# Exploring an antibody's interface with a transcriptional activator

The surface this antibody covers on its target, a transcriptional activator, consists of helical stretches and a connecting loop. It mixes leucines and aromatic rings with acidic glutamates and hydrogen-bonding asparagines. The binder is an Fv, the paired variable domains of a heavy and a light chain.

Target sequence: MKLSKKDYDLLDKELMQFKDIDKSIATRQMELMSKDGINFITYRTNGLLNHPDMIVEKWSDDLILRNMDIFKETVQKLIEEMDNEQKEIFSLHWLNHQYSWEEVMFYINCSKSSIYRKRKAILKIYAKLKGWH

Starting design: VH: DVQLQESGPSLVKPSQTLSLTCSVTGDSIARGFWSWIRKFPGNRLEYMGYVDTEDNTYYNPSLKSRISITRDTSKNQYYLDLNSVTTEDTATYYCANFSGVYWGQGTLVTVSA VL: DIVLTQSPATLSVTPGNSVSLSCRASQSVEILLHWYQQKSHESPRLLIKAASTLLSGIPSRFSGSGSGTDFTLSINSVETEDFGMYFCQQTFDYPSTFGGGTKLEIK

The predicted pose of the binder on its target:
């Protein structure tokens, strides 16, 4: 697999979205409920609206939610394939505080060439899991 | 082979500024991030902050505007200034590198009238 | 701030026996939890980083496990030089925080 600098930068940027993925899914689910135009004052008692199965079916049909679920699942598989050092780097750079690569480099105490090689290794696994070739 | 050593006064009066120096040997401080940590009586550790390679700093919000971390690469030293100290600032102060692999021996600073 | 709760506060052990020390985080820190040893009149010594990675020069009788909120430091066959304080630290979120420590002492 041969990836360009732009490919690595794209994959890196995509992974930055993972820390907020549950929030993004919840936001989209609320958007889908809003777009139905349901007025709770007008629809006080409706058996169909009180059935969670219909809400879940609507969410499962939404392409944006399905793509978010695929992204979340793909990143979970990435985490399972990583060794402990890769998980440390992942947690530092892509989760929560999103440390810069310089901060990660000094945190794990390695050289500049070493940290960029480690970055590429993680992003290659992610690209493969996405189906890139 | 990297060694860190704290130096400074062991007694400081309330409302004064606590000033400490960390002297580093075996590597240049220009090529690292450098931290201060303190240990209170009762074994409670507090991460105080760090300085990066460009003199940018991160400070623990609990210390707010009281803390200043600076460095002098020509002397291979970095510094802690803690303003307006109280008896609650009595602690052993450590300098350490960012990864936590290298620590100084620590210096006890007592704040007392 | 993320609170790290260490238990027990004191652990008495006869040399040769094995022990486990617990660190519990108030929210997930993933694997960004580190273990230090501090003996009397010494500075902290990093033993284990990222939950389970043993630092160079640390005896293999030390091991770490856990992720998320529950972490364990294990010492197989405690030796006399192992007595002292043990601290956990998280670096997942600012400010970085430490646990209150576990004192390991001779029984």
């Amino acid at each position: 697999m041969k990836l360009s600098k732009k490919d690595y930068d794209l994959l890196d940027k995509e992974l930055m979205q993972f820390k907020d993925i549950d929030k993004s899914i919840a936001t989209r689910q609320m958007e889908l409920m809003s777009k139905d135009g349901i007025n709770f004052i007008t629809y006080r008692t409706n058996g169909l609206l009180n059935h969670p199965d219909m809400i879940v079916e609507k969410w499962s049909d939404d392409l944006i939610l399905r793509n978010m679920d695929i992204f979340k699942e793909t990143v979970q598989k990435l985490i399972e394939e990583m060794d402990n050092e890769q998980k440390e780097i992942f947690s530092l750079h892509w989760l929560n505080h999103q440390y810069s690569w310089e901060e990660v480099m000094f945190y794990i105490n390695c050289s500049k060439s070493s940290i960029y090689r480690k970055r590429k290794a993680i992003l290659k696994i992610y690209a493969k899991l996405k189906g890139w070739h | 082979d990297v060694q860190l050593q704290e130096s400074g006064p062991s007694l400081v009066k309330p409302s004064q500024t606590l000033s400490l120096t960390c002297s580093v040997t075996g590597d240049s401080i220009a090529r690292g991030f450098w931290s201060w940590i303190r240990k209170f009586p009762g074994n409670r550790l507090e991460y105080m902050g760090y300085v990066d390679t460009e003199d940018n700093t991160y400070y623990n919000p609990s210390l707010k505007s009281r803390i200043s971390i600076t460095r002098d690469t020509s002397k291979n030293q970095y510094y802690l200034d803690l303003n307006s100290v109280t008896t609650e600032d009595t602690a052993t102060y450590y300098c350490a590198n960012f990864s936590g692999v290298y620590w100084g021996q620590g210096t006890l600073v007592t704040v007392s009238a | 701030d993320i609170v790290l709760t260490q238990s027990p506060a004191t652990l008495s052990v006869t040399p040769g026996n094995s022990v486990s020390l617990s660190c519990r985080a108030s929210q997930s820190v993933e694997i960004l939890l580190h273990w230090y040893q501090q003996k009397s009149h010494e500075s902290p010594r990093l033993l284990i980083k990222a939950a389970s990675t043993l630092l160079s020069g640390i005896p293999s009788r030390f091991s770490g496990s856990g992720s998320g909120t529950d972490f364990t430091l294990s010492i197989n066959s405690v030796e006399t030089e192992d007595f002292g304080m043990y601290f956990c630290q998280q670096t997942f979120d600012y400010p970085s925080t430490f646990g209150g420590g576990t004192k390991l002492e001779i029984k």

All structures and binding outcomes here come from computation, and none has been measured. Residues are numbered sequentially along each chain, without an antibody numbering scheme.

## Design 1: light-chain S52Q

Q: Light-chain S52, in CDR-L2, hydrogen-bonds to target N84. How does S52Q compare with the starting design?

A: It probably matches it. Glutamine keeps the hydrogen bond and also rests against target N84, suggesting that either polar side chain serves here. The starting design stays.

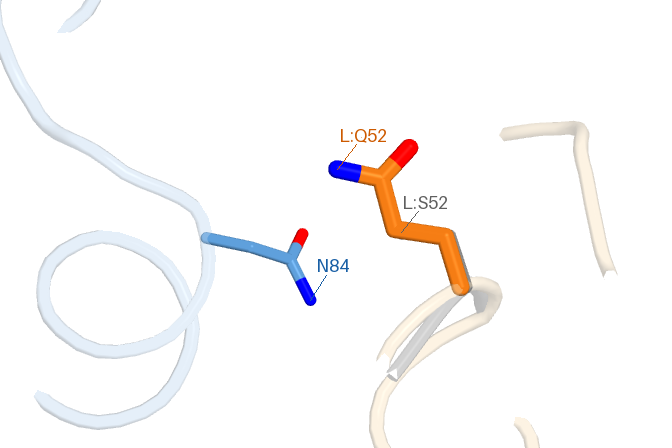
Light-chain S52Q beside target N84, with the old side chain in gray, the new one in orange and the target in blue. Dashes in these pictures mark polar contacts in a single prediction; the text goes by what most predictions agree on, which may be fewer bonds.

## Design 2: heavy-chain F98Y

Q: Heavy-chain F98, in CDR-H3, lies against target F106 and Y107. Is binding up, down or flat after F98Y?

A: Flat, by prediction. Tyrosine preserves both aromatic contacts and also touches target E103, but its hydroxyl seems to add little. The mutation is not kept.

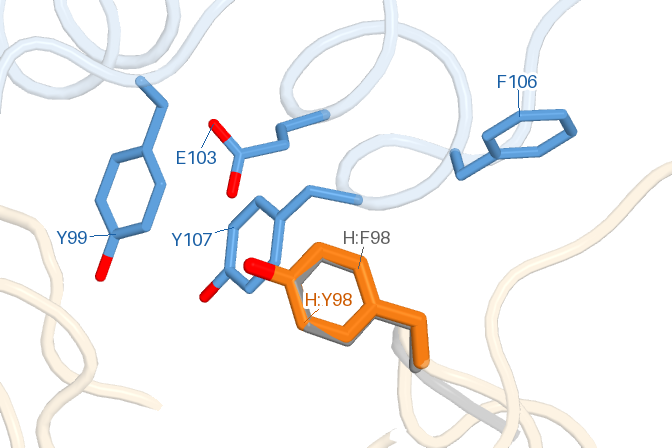
Heavy-chain F98Y with target Y99, E103, F106 and Y107.

## Design 3: light-chain Y94K

Q: Light-chain Y94, in CDR-L3, touches H97 and Y99 in the target's loop. How does Y94K alter recognition?

A: Predicted recognition improves. Lysine keeps contact with target Y99, trades H97 for packing and backbone-mediated hydrogen bonds with target Q98, and forms a salt bridge with target E103. Nearby, light-chain D93 gains a hydrogen bond to target Q98, and light-chain E30 meets target S91.

A long, positively charged side chain plausibly suits this spot because it can follow the loop and still reach the glutamate. This becomes the best design so far.

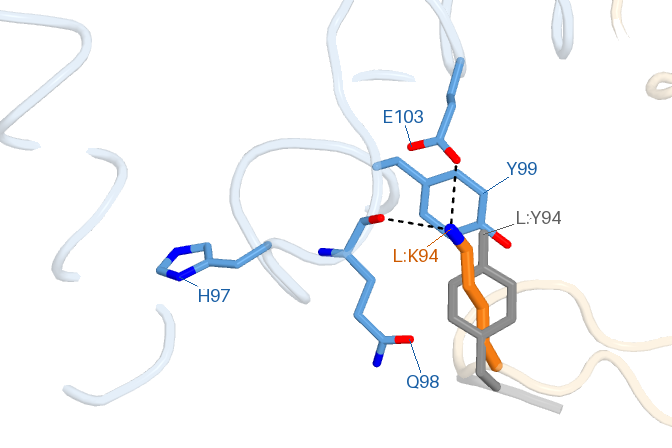
Light-chain Y94K with target H97, Q98, Y99 and E103.

## Design 4: heavy-chain F33L/S99A and light-chain I31T

Q: Heavy-chain F33 contacts target E102, E103 and F106, heavy-chain S99 touches target Y107, and light-chain I31 lies along target N84, K87 and E88. Is F33L/S99A with I31T harmful or helpful?

A: Harmful in the model, so all three are dropped. Both heavy-chain replacements keep their partners, but the threonine only grazes the target. Light-chain K49 loses its salt bridge to target E88, and heavy-chain D52 comes close to the similarly charged target E102. Thinner packing at light-chain 31 may contribute, though no mutation is tested alone.

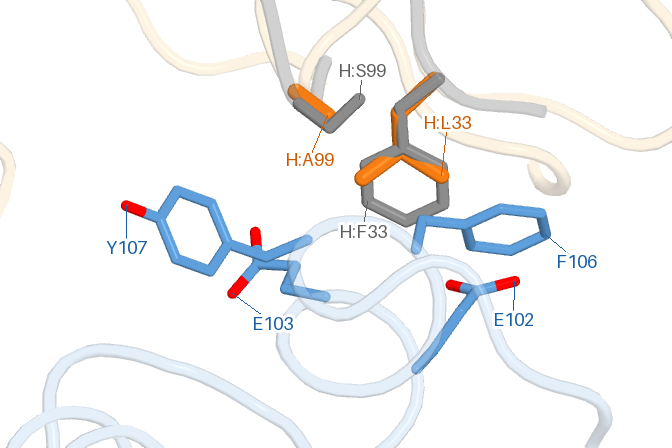
Heavy-chain F33L/S99A with target E102, E103, F106 and Y107.

## Design 5: light-chain L32N/F92Y/K94I

Q: Light-chain L32 nestles against target E88, S91 and L92, light-chain F92 against target L95 and N96, and light-chain K94 engages target Q98, Y99 and E103. Is L32N/F92Y/K94I a gain, a loss or a wash?

A: A large predicted loss, and the set is discarded. Tyrosine preserves the contacts at position 92, but asparagine hardly reaches the helix. Isoleucine touches only target H97, giving up the lysine's hydrogen bonds and salt bridge. The changes at 32 and 94 are the likelier causes, in unknown proportions.

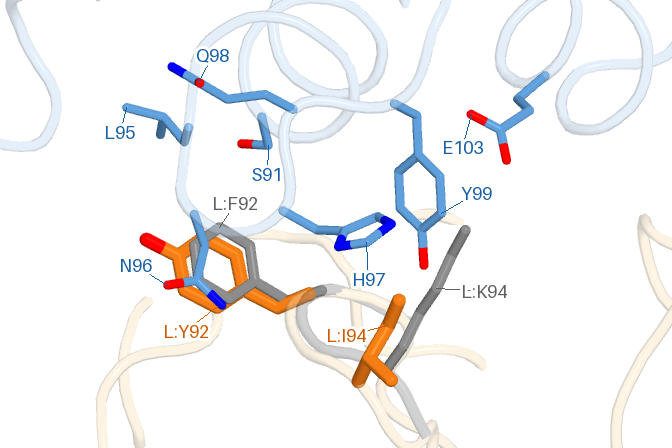
Light-chain F92Y/K94I with target S91, L95, N96, H97, Q98, Y99 and E103.

## Design 6: heavy-chain R31N/E54K and light-chain E30W

Q: Heavy-chain R31 skims target F106, heavy-chain E54 has no lasting contact, and light-chain E30 touches target S91 and L95. Is R31N/E54K with E30W affinity-enhancing, affinity-reducing or neutral?

A: It is predicted to enhance affinity, and all three mutations carry forward. The tryptophan, in CDR-L1, spans target F18, I79 and L95, while the heavy-chain positions gain no contacts. A large ring plausibly suits this hydrophobic patch better than a carboxylate does, but the credit belongs to the set.

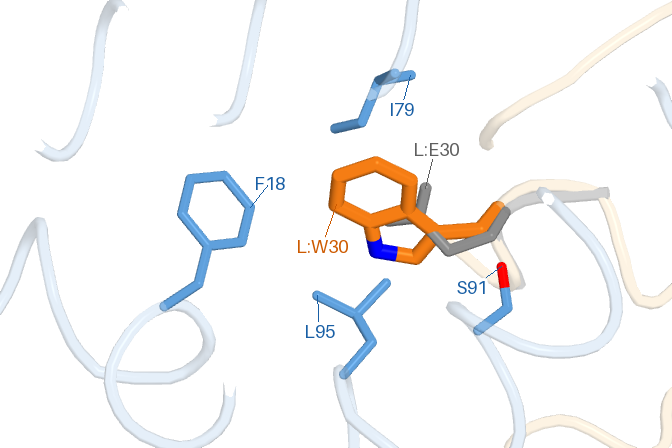
Light-chain E30W with target F18, I79, S91 and L95.

## Design 7: heavy-chain G32D

Q: Heavy-chain G32, in CDR-H1, only brushes target F106. How does G32D fare against the best design so far?

A: It probably performs about the same and is not kept. Aspartate does reach target F106, but a charged group may gain little from a nonpolar ring.

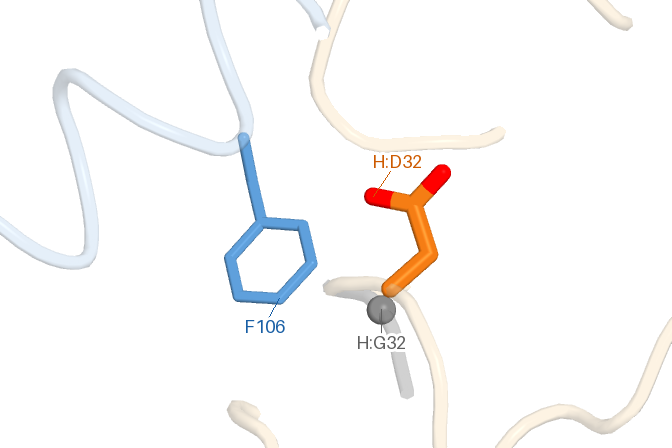
Heavy-chain G32D with target F106.

## Design 8: light-chain L32P/T53P/F92I

Q: Light-chain L32 contacts target E88, S91 and L92, and light-chain T53 hydrogen-bonds to target N84. Light-chain F92 covers target L95 and N96, bonding to the latter through its backbone. Does L32P/T53P/F92I send binding up, down or nowhere?

A: Predicted binding falls sharply, and none is retained. Neither proline holds a stable contact, and isoleucine merely skims target S91, N96 and H97. Light-chain K49 also shifts from target E88 to Y107. Proline restricts the backbone and may distort these loops, although the three effects cannot be separated.

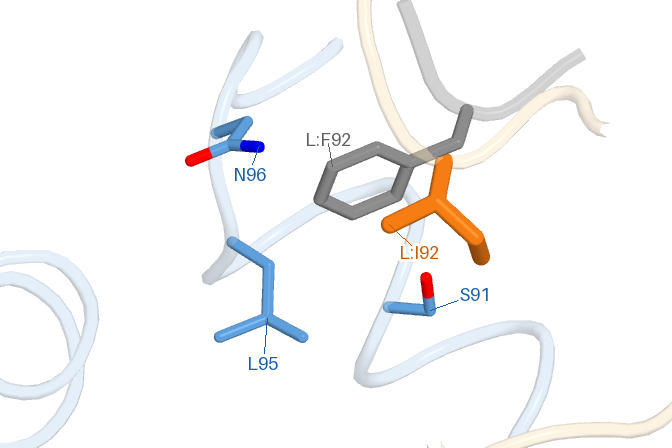
Light-chain F92I with target S91, L95 and N96.

## Design 9: light-chain D93E

Q: Light-chain D93, in CDR-L3, hydrogen-bonds to target Q98. What does D93E do to recognition?

A: Modelled recognition is essentially unchanged. The longer glutamate loses that bond and only grazes target N96 and Q98, so the bond appears dispensable. The best design so far stands.

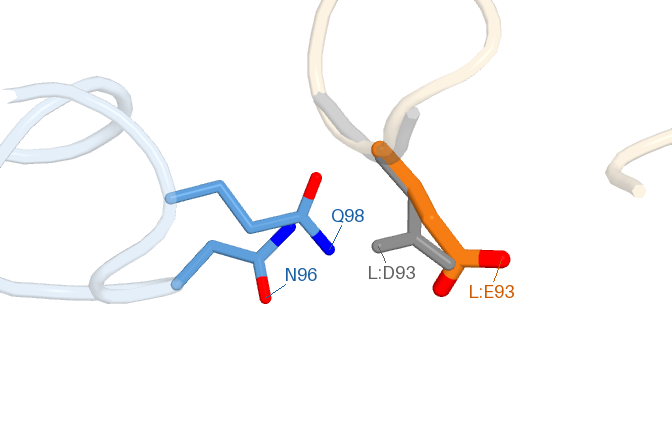
Light-chain D93E with target N96 and Q98.

## Design 10: heavy-chain T53I and light-chain T91K

Q: Heavy-chain T53 hydrogen-bonds to target E102 and touches F106. Light-chain T91 contacts and hydrogen-bonds to target Y107, while its backbone bonds to target Y99. Does T53I with T91K harm or help the complex?

A: Neither, according to the model, and the pair is left behind. Both side-chain hydrogen bonds disappear, but isoleucine rests on target E102 and F106, and lysine keeps the backbone bond and contact with target Y107. Packing may be enough here, or the mutations may offset each other.

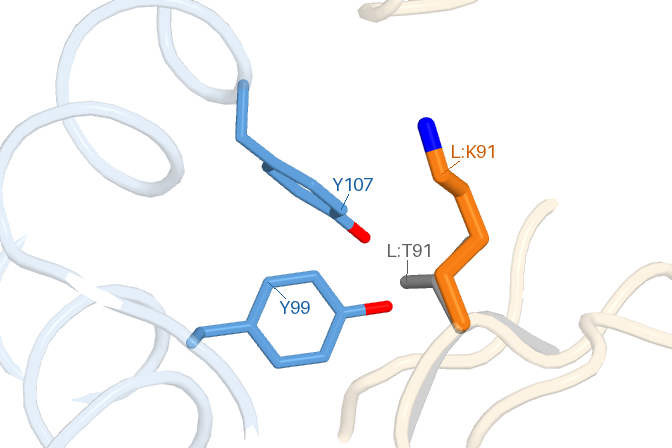
Light-chain T91K with target Y99 and Y107.

## Design 11: light-chain F92R

Q: Light-chain F92 lays its ring against target L95 and N96. A quick check on F92R: gain, loss or wash?

A: A predicted wash, so phenylalanine stays. Arginine loses the packing but keeps the backbone hydrogen bond to target N96, and light-chain K94 stops packing against target Q98. The backbone bond may matter more than the ring.

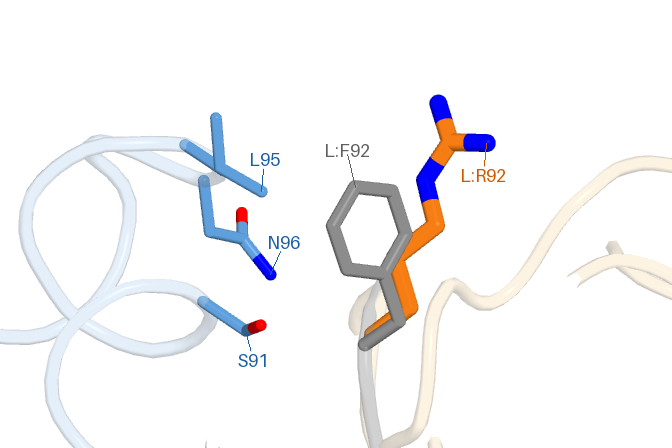
Light-chain F92R with target S91, L95 and N96.

## Design 12: heavy-chain T53I and light-chain W30H

Q: Heavy-chain T53 engages target E102 and F106, and light-chain W30 covers target F18, I79 and L95. Does T53I with W30H enhance affinity, reduce it or count as neutral?

A: The computed effect is neutral, and neither is adopted. Isoleucine again replaces a hydrogen bond with packing, while histidine reaches only target L95. Losing target F18 and I79 at no clear cost cautions against crediting those contacts alone for design 6.

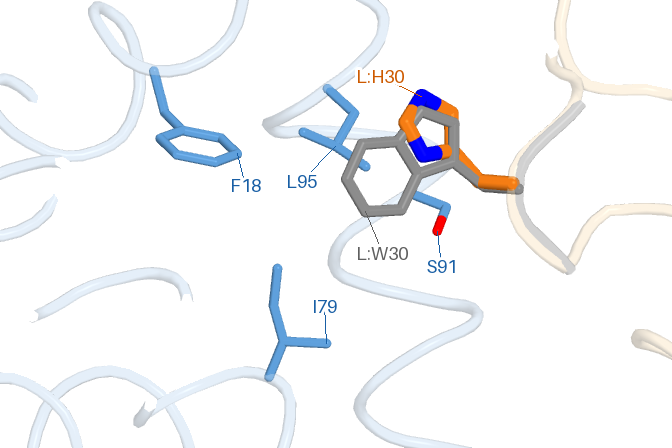
Light-chain W30H with target F18, I79, S91 and L95.

## Design 13: heavy-chain F33I and light-chain D93E

Q: Heavy-chain F33 sits against target E102, E103 and F106, and light-chain D93 hydrogen-bonds to target Q98. How does F33I with D93E compare with the best design so far?

A: It probably outperforms it, and both mutations are kept. Isoleucine retains target E103 and F106 but leaves E102, while glutamate again makes only glancing contact. Since D93E alone is neutral on the same background, F33I is the likely driver, alone or in combination. The contacts do not explain the gain.

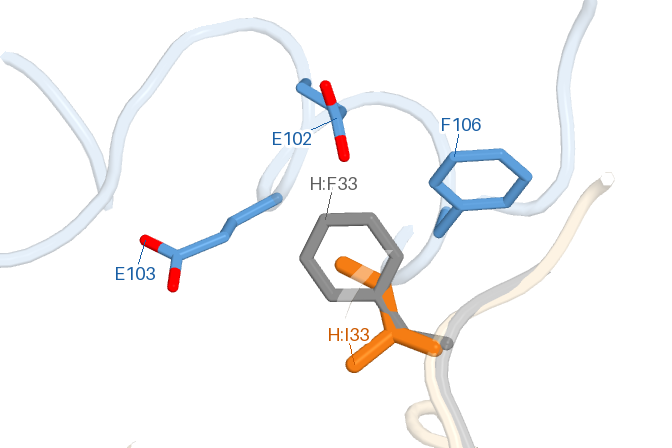
Heavy-chain F33I with target E102, E103 and F106.

## Design 14: heavy-chain V101A and light-chain L55M

Q: Neither heavy-chain V101, in CDR-H3, nor light-chain L55, in CDR-L2, touches the target consistently. Is binding up, down or flat after V101A with L55M?

A: It is expected to stay flat, probably because the replacements also make no lasting contact. Neither is kept.

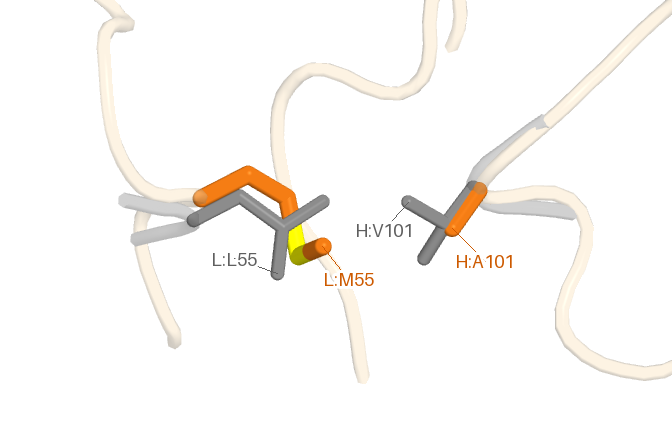
Heavy-chain V101A and light-chain L55M, with no target residue close enough to draw.

## The best design overall

Design 13 comes out on top, with far better predicted binding than the start and a confidently modelled interface. It carries heavy-chain R31N/F33I/E54K and light-chain E30W/D93E/Y94K.

Final design: VH: DVQLQESGPSLVKPSQTLSLTCSVTGDSIANGIWSWIRKFPGNRLEYMGYVDTKDNTYYNPSLKSRISITRDTSKNQYYLDLNSVTTEDTATYYCANFSGVYWGQGTLVTVSA VL: DIVLTQSPATLSVTPGNSVSLSCRASQSVWILLHWYQQKSHESPRLLIKAASTLLSGIPSRFSGSGSGTDFTLSINSVETEDFGMYFCQQTFEKPSTFGGGTKLEIK

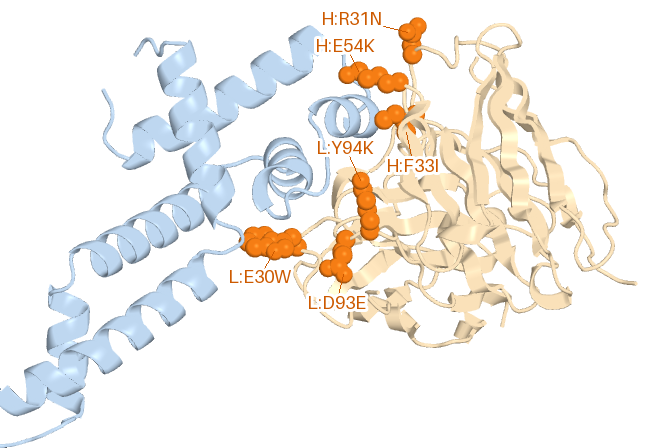
The whole final complex, with the target in pale blue, the binder in pale orange and side chains that differ from the start as orange spheres.

## What this target wants from a binder

The predictions most clearly favor lysine at light-chain 94, where it links target Q98 and Y99 with the negative charge of target E103. They also favor hydrophobic packing: light-chain I31 and L32 along the helix around target E88, and heavy-chain I33 against target E103 and F106. Tryptophan at light-chain 30 fits the patch around target L95, although a design with histidine does about as well.

Either phenylalanine or tyrosine at heavy-chain 98 serves against target F106 and Y107. Polar residues at light-chain 52 and 53 supply hydrogen bonds to target N84, and light-chain 92 accepts phenylalanine or arginine, both of which preserve its backbone bond to target N96.

The predictions disfavor combinations that put small polar residues at light-chain 31 or 32, or prolines at light-chain 32 and 53. None of those mutations is isolated, but every design that fares worse loosens the packing against the helix around target E88.